# Mutating a minibinder against a bacterial PPC domain-containing protein

The target was a PPC domain-containing protein from bacteria.

Target sequence: MLSRVTEIKRIIMIRINPGDDILLGLRQAVKEHGVKNAVVMTGFGSVRHSHFHVVMSNDLPPAESYPKSAQPLDIVAVGGMIIDGRVHAHIDFSDERNGFGGHLEEGCLALTFTVVALADLGEVKLSNWDTFKQEAELR

Starting minibinder sequence: SKAGELLESQFEELQDEYERMMEKIEMLREQIEANPGDPKKVKQYLKQIAQAMEHHGEQAEGFLGRLAKYLADLAQ

All structures and outcomes described here were computed, and none was measured in the laboratory.

## 1. Mutant L28V

L28V, in the binder's first helix, was predicted to weaken binding relative to the starting design. Both leucine and valine rested against target P61, so the contacts did not explain the loss. Valine's β-branched side chain is less suited to a helix, which may have contributed. The starting design remained the running best.

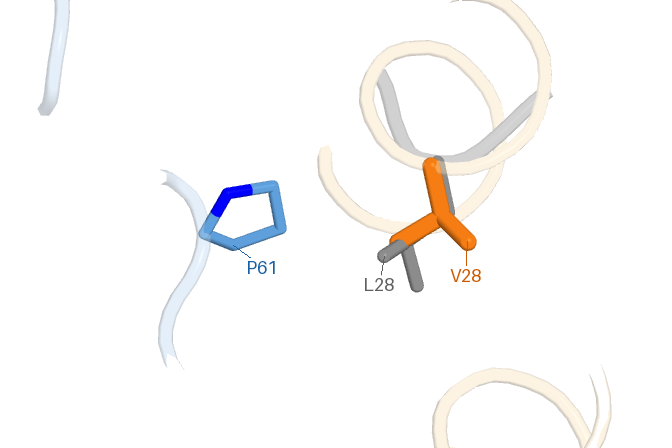
Binder mutation L28V beside target P61, with the old side chain in gray, the new one in orange and target residues in blue. Dashes in these pictures mark polar contacts in a single prediction; the text counts only contacts that most of the models share.

## 2. Mutant E12A+K24N+Q59H

The combination E12A+K24N+Q59H was predicted to weaken binding greatly and was discarded. In the binder's first helix, E12 had formed a salt bridge with target K31, while K24 had lain against target P61 and paired with E64. Binder Q59, in the second helix, had only grazed target E105 and E106. The mutant could not be placed reliably on the target, so its contacts were unknown and no single mutation could be blamed.

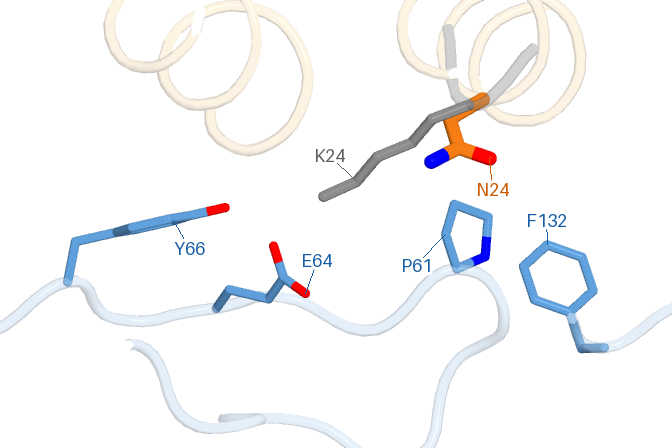
Binder mutation K24N with target P61, E64, Y66 and F132.

## 3. Mutant E13D

E13D was predicted to strengthen binding and became the running best. The first-helix glutamate had lain against target R27 and formed a salt bridge with it. Aspartate stayed against R27 but paired with target K31 instead, while binder R66 lost its salt bridge to target E106. The shorter acid may have fitted better between the two basic residues, although the exchange of partners did not clearly account for the gain.

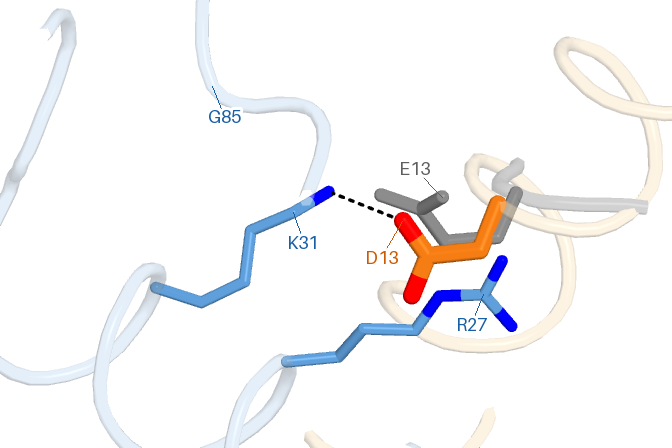
Binder mutation E13D with target R27, K31 and G85.

## 4. Mutant L28A

With L28A, predicted binding was essentially unchanged, and the mutation was not kept. Alanine scarcely reached target P61, which leucine had pressed against. Binder K24 gained a hydrogen bond to target Y66, while binder D13 lost its salt bridge to K31 and binder Q48 its hydrogen bond to the P62 backbone. Since alanine was tolerated, valine's earlier penalty probably reflected its shape more than its size.

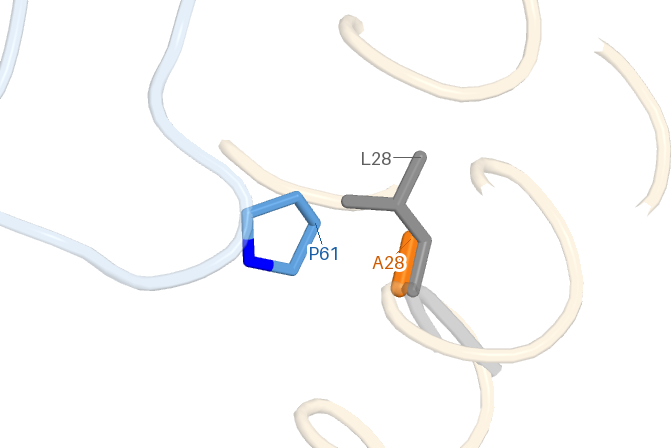
Binder mutation L28A beside target P61.

## 5. Mutant S9G

S9G was predicted to strengthen binding and joined E13D in the running best. Serine and glycine at this first-helix position both made only marginal contact with target K31. No contacts were gained elsewhere, and glycine usually destabilizes helices, so the improvement had no evident structural explanation.

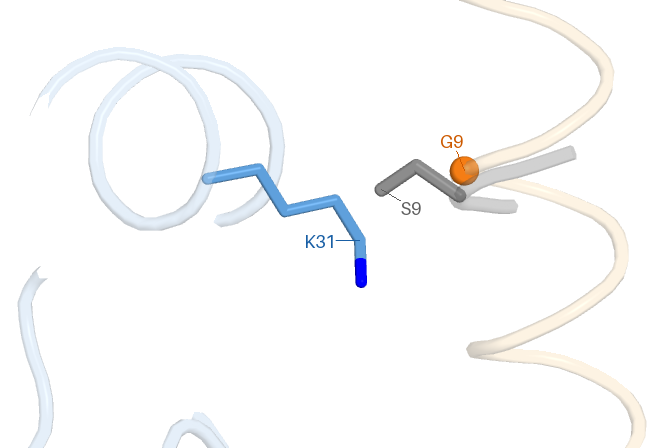
Binder mutation S9G beside target K31.

## 6. Mutant L6I+Q48R

Together, L6I+Q48R were predicted to strengthen binding, and both were carried forward. Isoleucine in the first helix lay against target Q28, as leucine had. In the second helix, Q48 had hydrogen-bonded to the backbone of target P62 and rested on A63. Arginine kept the A63 contact, bonded to the P61 backbone and formed a salt bridge with target D59, which lost its hydrogen bond to binder Q44.

Binder D16, K24 and M27 also settled against target R86, P61 and L60, respectively. Arginine's reach and charge plausibly suited this acidic loop, but the two mutations were not tested separately.

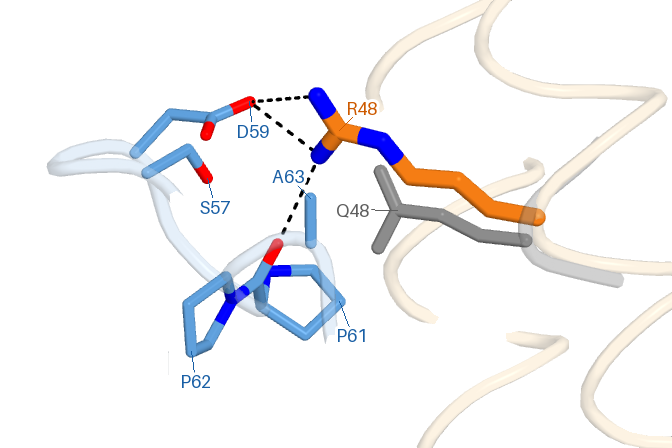
Binder mutation Q48R with target S57, D59, P61, P62 and A63.

## 7. Mutant K2R+K24Y+L28A

The first-helix mutations K2R+K24Y+L28A were predicted to strengthen binding, and all three entered the running best. Arginine preserved lysine's salt bridge with target E32, and alanine retained contact with target P61. Tyrosine also stayed against P61, but exchanged lysine's salt bridge with target E64 for a hydrogen bond to the P62 backbone.

Binder E23 now lay against target T131 and F132 and bonded to the F132 backbone, while binder Q31 lost a hydrogen bond to the backbone of target L60. Aromatic rings pack well against proline, making tyrosine a plausible contributor, though this mutant could not apportion the gain.

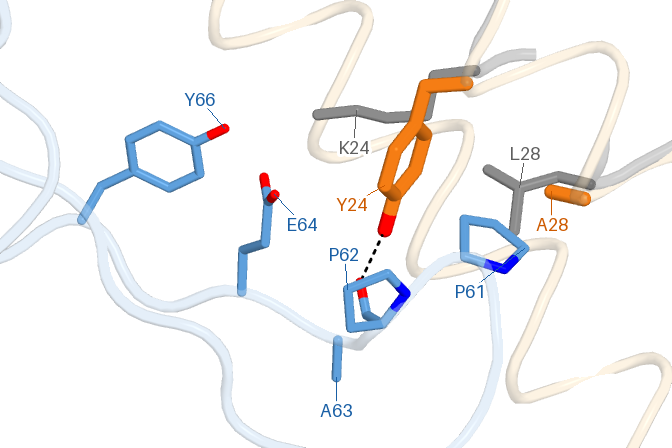
Binder mutations K24Y+L28A with target P61, P62, A63, E64 and Y66.

## 8. Mutant Q10M+E23Q

Q10M+E23Q, both in the first helix, were predicted to weaken binding sharply and were dropped. Binder Q10 had brushed target L24, whereas methionine found no lasting partner. Glutamine at position 23 still touched target T131 but lost both the packing and the backbone hydrogen bond at F132.

Binder Q31 regained its bond to the target L60 backbone, but binder R2, I6 and E12 lost their contacts with target E32, Q28 and K31. The start of the helix thus appeared to loosen, and either mutation could have been responsible.

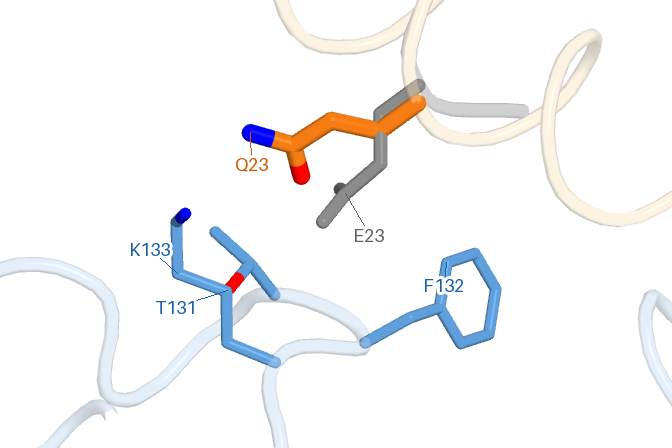
Binder mutation E23Q with target T131, F132 and K133.

## 9. Mutant D13S

D13S was predicted to weaken binding, so aspartate stayed. Serine remained against target R27 but could not form the salt bridge with K31, and the return of binder Q31's bond to the target L60 backbone did not compensate. Read alongside E13D, this suggested that the basic patch favored a side chain that was both short and acidic.

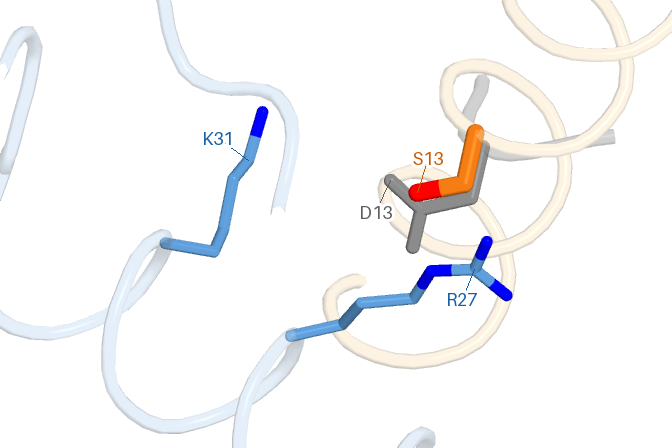
Binder mutation D13S with target R27 and K31.

## 10. Mutant E58D

Shortening a second-helix acid through E58D was predicted to weaken binding substantially, and the running best stood. Glutamate had formed a salt bridge with target K68, but aspartate made no persistent contact with the target. Binder H55 also stopped packing against target E105. With the charge unchanged, insufficient reach was the likely cause.

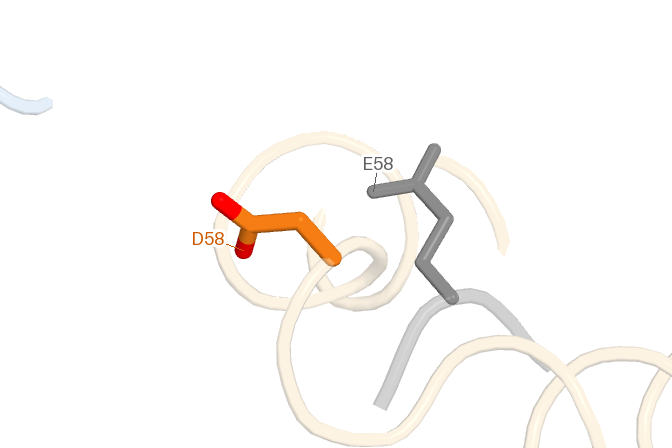
Binder mutation E58D, with the old binder laid onto the new pose and no target residue close enough to be drawn.

## 11. Mutant E58Q

E58Q left predicted binding about where it had been and was not adopted. Glutamine, which matches glutamate in length but is neutral, replaced the salt bridge to target K68 with a hydrogen bond. The contrast with aspartate implied that reaching K68 with a polar group mattered more than carrying a negative charge.

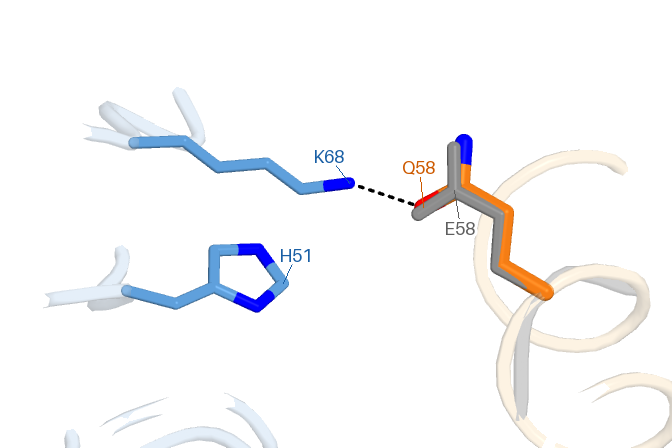
Binder mutation E58Q with target H51 and K68.

## 12. Mutant R48Y

For R48Y, the prediction was much weaker binding, and arginine was retained. Tyrosine lay against target D59 and A63 and hydrogen-bonded to D59, as binder Q44 now did too. However, arginine's salt bridge with D59, its bond to the P61 backbone and its packing against P62 were gone.

Binder R2, I6 and E12 also lost their target contacts. A rigid, neutral ring seemed a poor substitute for a flexible cation in this loop, and may have shifted the whole binder.

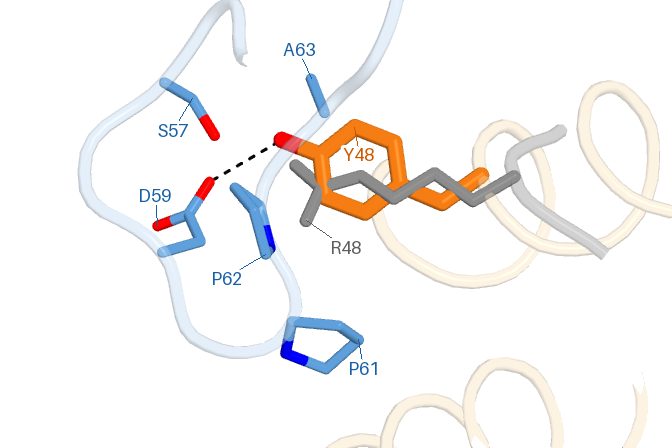
Binder mutation R48Y with target S57, D59, P61, P62 and A63.

## 13. Mutant Y24S+R48K

Y24S+R48K was predicted to weaken binding markedly, and neither mutation was kept. Serine lost tyrosine's hold on target P61 and P62, and binder E23 came away from target T131 and F132. Lysine lay against P61 and P62 and bonded to the P62 backbone, but paired with target E64 instead of D59, which bonded to binder Q44. Either the missing ring or the redirected charge could have contributed to the loss.

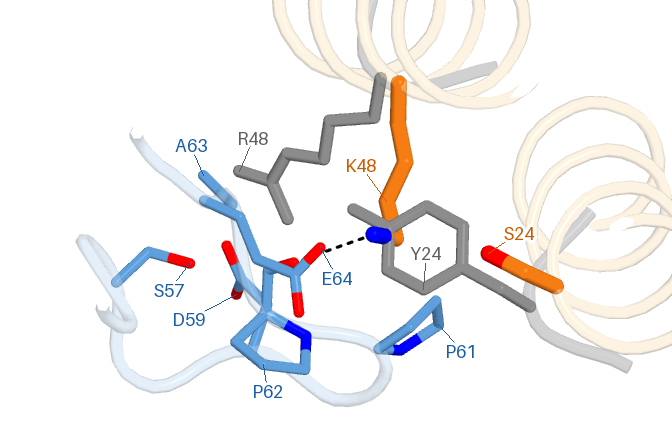
Binder mutations Y24S+R48K with target S57, D59, P61, P62, A63 and E64.

## 14. Mutant Y24W

Y24W was predicted to weaken binding and did not displace the running best. Tryptophan lay against target P61 and reached F132, but lacked tyrosine's hydrogen bond to the P62 backbone. Binder E23 also lost its packing and hydrogen bond at F132, perhaps crowded out by the larger ring. Aromatic character alone therefore appeared insufficient to match tyrosine.

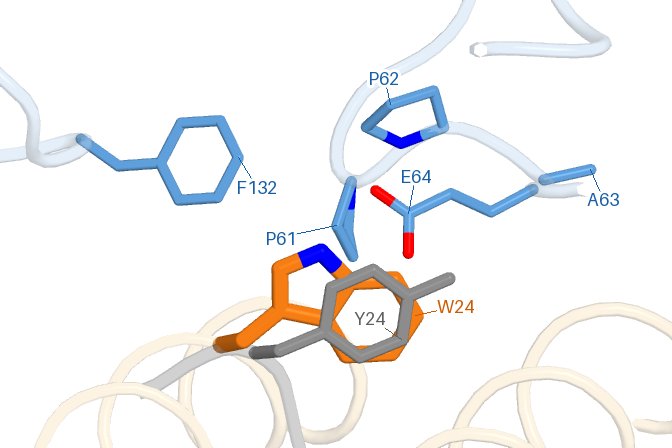
Binder mutation Y24W with target P61, P62, A63, E64 and F132.

## 15. Mutant E12Q

Predicted binding was little affected by E12Q, which was set aside. The first-helix salt bridge with target K31 gave way to a glancing contact. That bridge seemed dispensable, possibly because binder D13 still supplied a negative charge beside the same lysine.

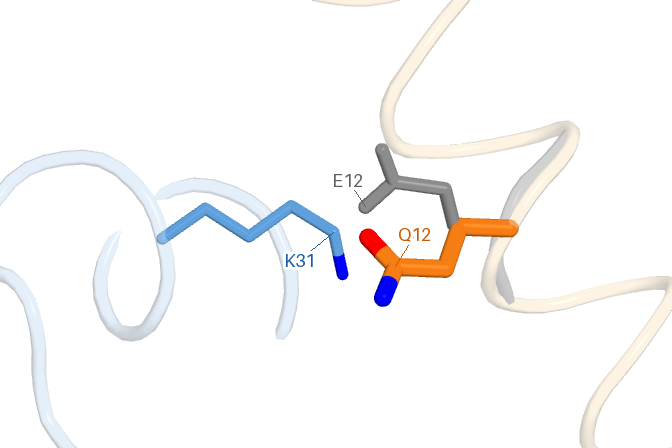
Binder mutation E12Q beside target K31.

## 16. Mutant Q31N

Q31N was predicted neither to strengthen nor to weaken binding appreciably, and glutamine stayed. At this first-helix position, glutamine had only skimmed target L60 and P61, whereas asparagine hydrogen-bonded to the L60 backbone. Such a bond at the rim of the interface may gain little over bonding to water.

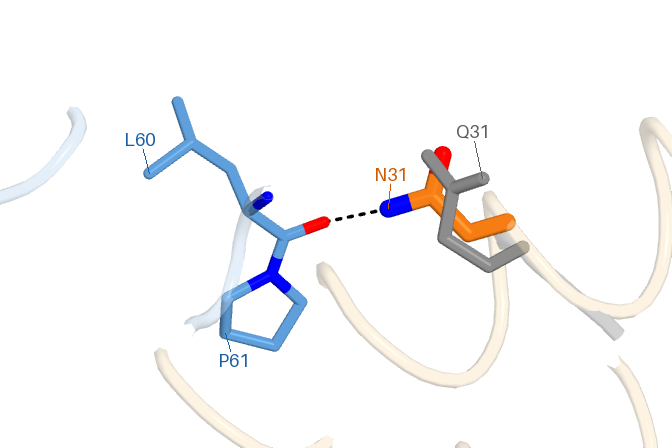
Binder mutation Q31N with target L60 and P61.

## 17. Mutant Q51Y+H55N

The second-helix pair Q51Y+H55N was predicted to weaken binding severely and was rejected. Binder Q51 had bonded to the backbone of target E64 and rested against Y66. Binder H55 had lain against target Y66 and E105 and hydrogen-bonded to E105. The mutant yielded no trustworthy binding arrangement, suggesting that this patch mattered without revealing which mutation did the damage.

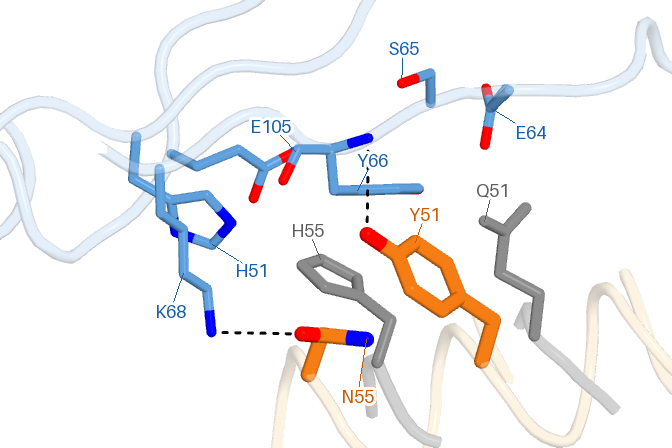
Binder mutations Q51Y+H55N with target H51, E64, S65, Y66, K68 and E105.

## 18. Mutant Y24D

Y24D was predicted to weaken binding considerably, leaving tyrosine in place. Aspartate hardly met target P61 and F132 and made no bond to the P62 backbone, while binder E23 lost its contacts with T131 and F132. New interactions of binder Q44 with target D59, and of binder R48 with the P62 backbone and E64, did not offset this. A short acid probably covered the proline poorly and sat unfavorably near the loop's own negative charges.

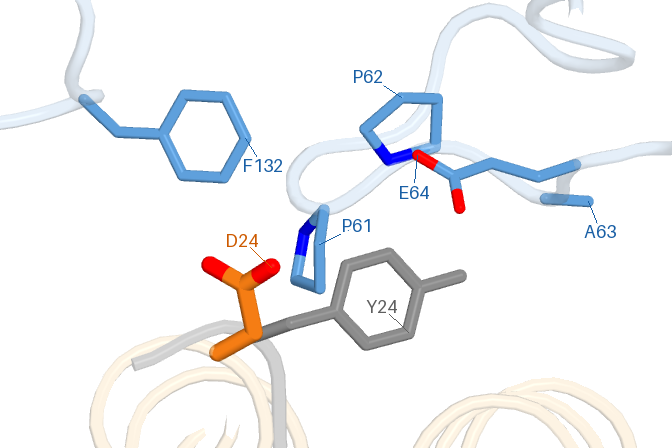
Binder mutation Y24D with target P61, P62, A63, E64 and F132.

## The resulting design and what the target favored

The best design overall was mutant 7, which carried K2R+L6I+S9G+E13D+K24Y+L28A+Q48R. It was predicted to bind far more strongly than the starting design, with a confidently modelled interface.

Final sequence: SRAGEILEGQFEDLQDEYERMMEYIEMAREQIEANPGDPKKVKQYLKRIAQAMEHHGEQAEGFLGRLAKYLADLAQ

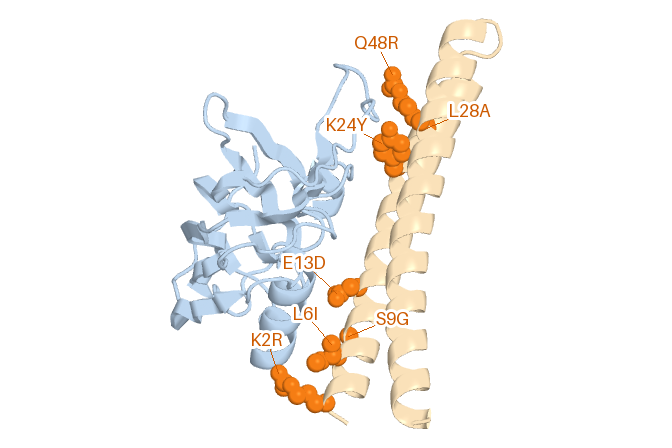
The whole final complex, with the target in pale blue, the binder in pale orange and side chains that differ from the start as orange spheres.

The predictions favored a close grip on the target loop from D59 to E64. At binder position 24, they preferred tyrosine, whose ring covered P61 while it bonded to the P62 backbone. At position 48, they preferred arginine, which reached both D59 and the loop backbone. Binder M27 and Y45 also lined this loop but were never varied, and position 28 tolerated leucine or alanine. Binder E23 extended the interface to target T131 and F132, although its own contribution was not isolated.

Along the second helix, position 58 needed a polar side chain long enough to reach target K68, either glutamate or glutamine. Binder Q51 and H55, flanking target Y66, appeared worth preserving, though they were only tested together. Near target R27 and K31, the predictions favored aspartate at binder position 13 and, for unclear reasons, glycine at position 9. The charge at position 12 was optional, and an added hydrogen bond from position 31 brought no predicted benefit.

The predictions argued against tryptophan or aspartate at binder position 24, valine at 28, tyrosine at 48, serine at 13 and aspartate at 58. Preserving charge or aromatic character was not enough, as the favored side chains also had the length and shape to meet their partners without displacing their neighbors.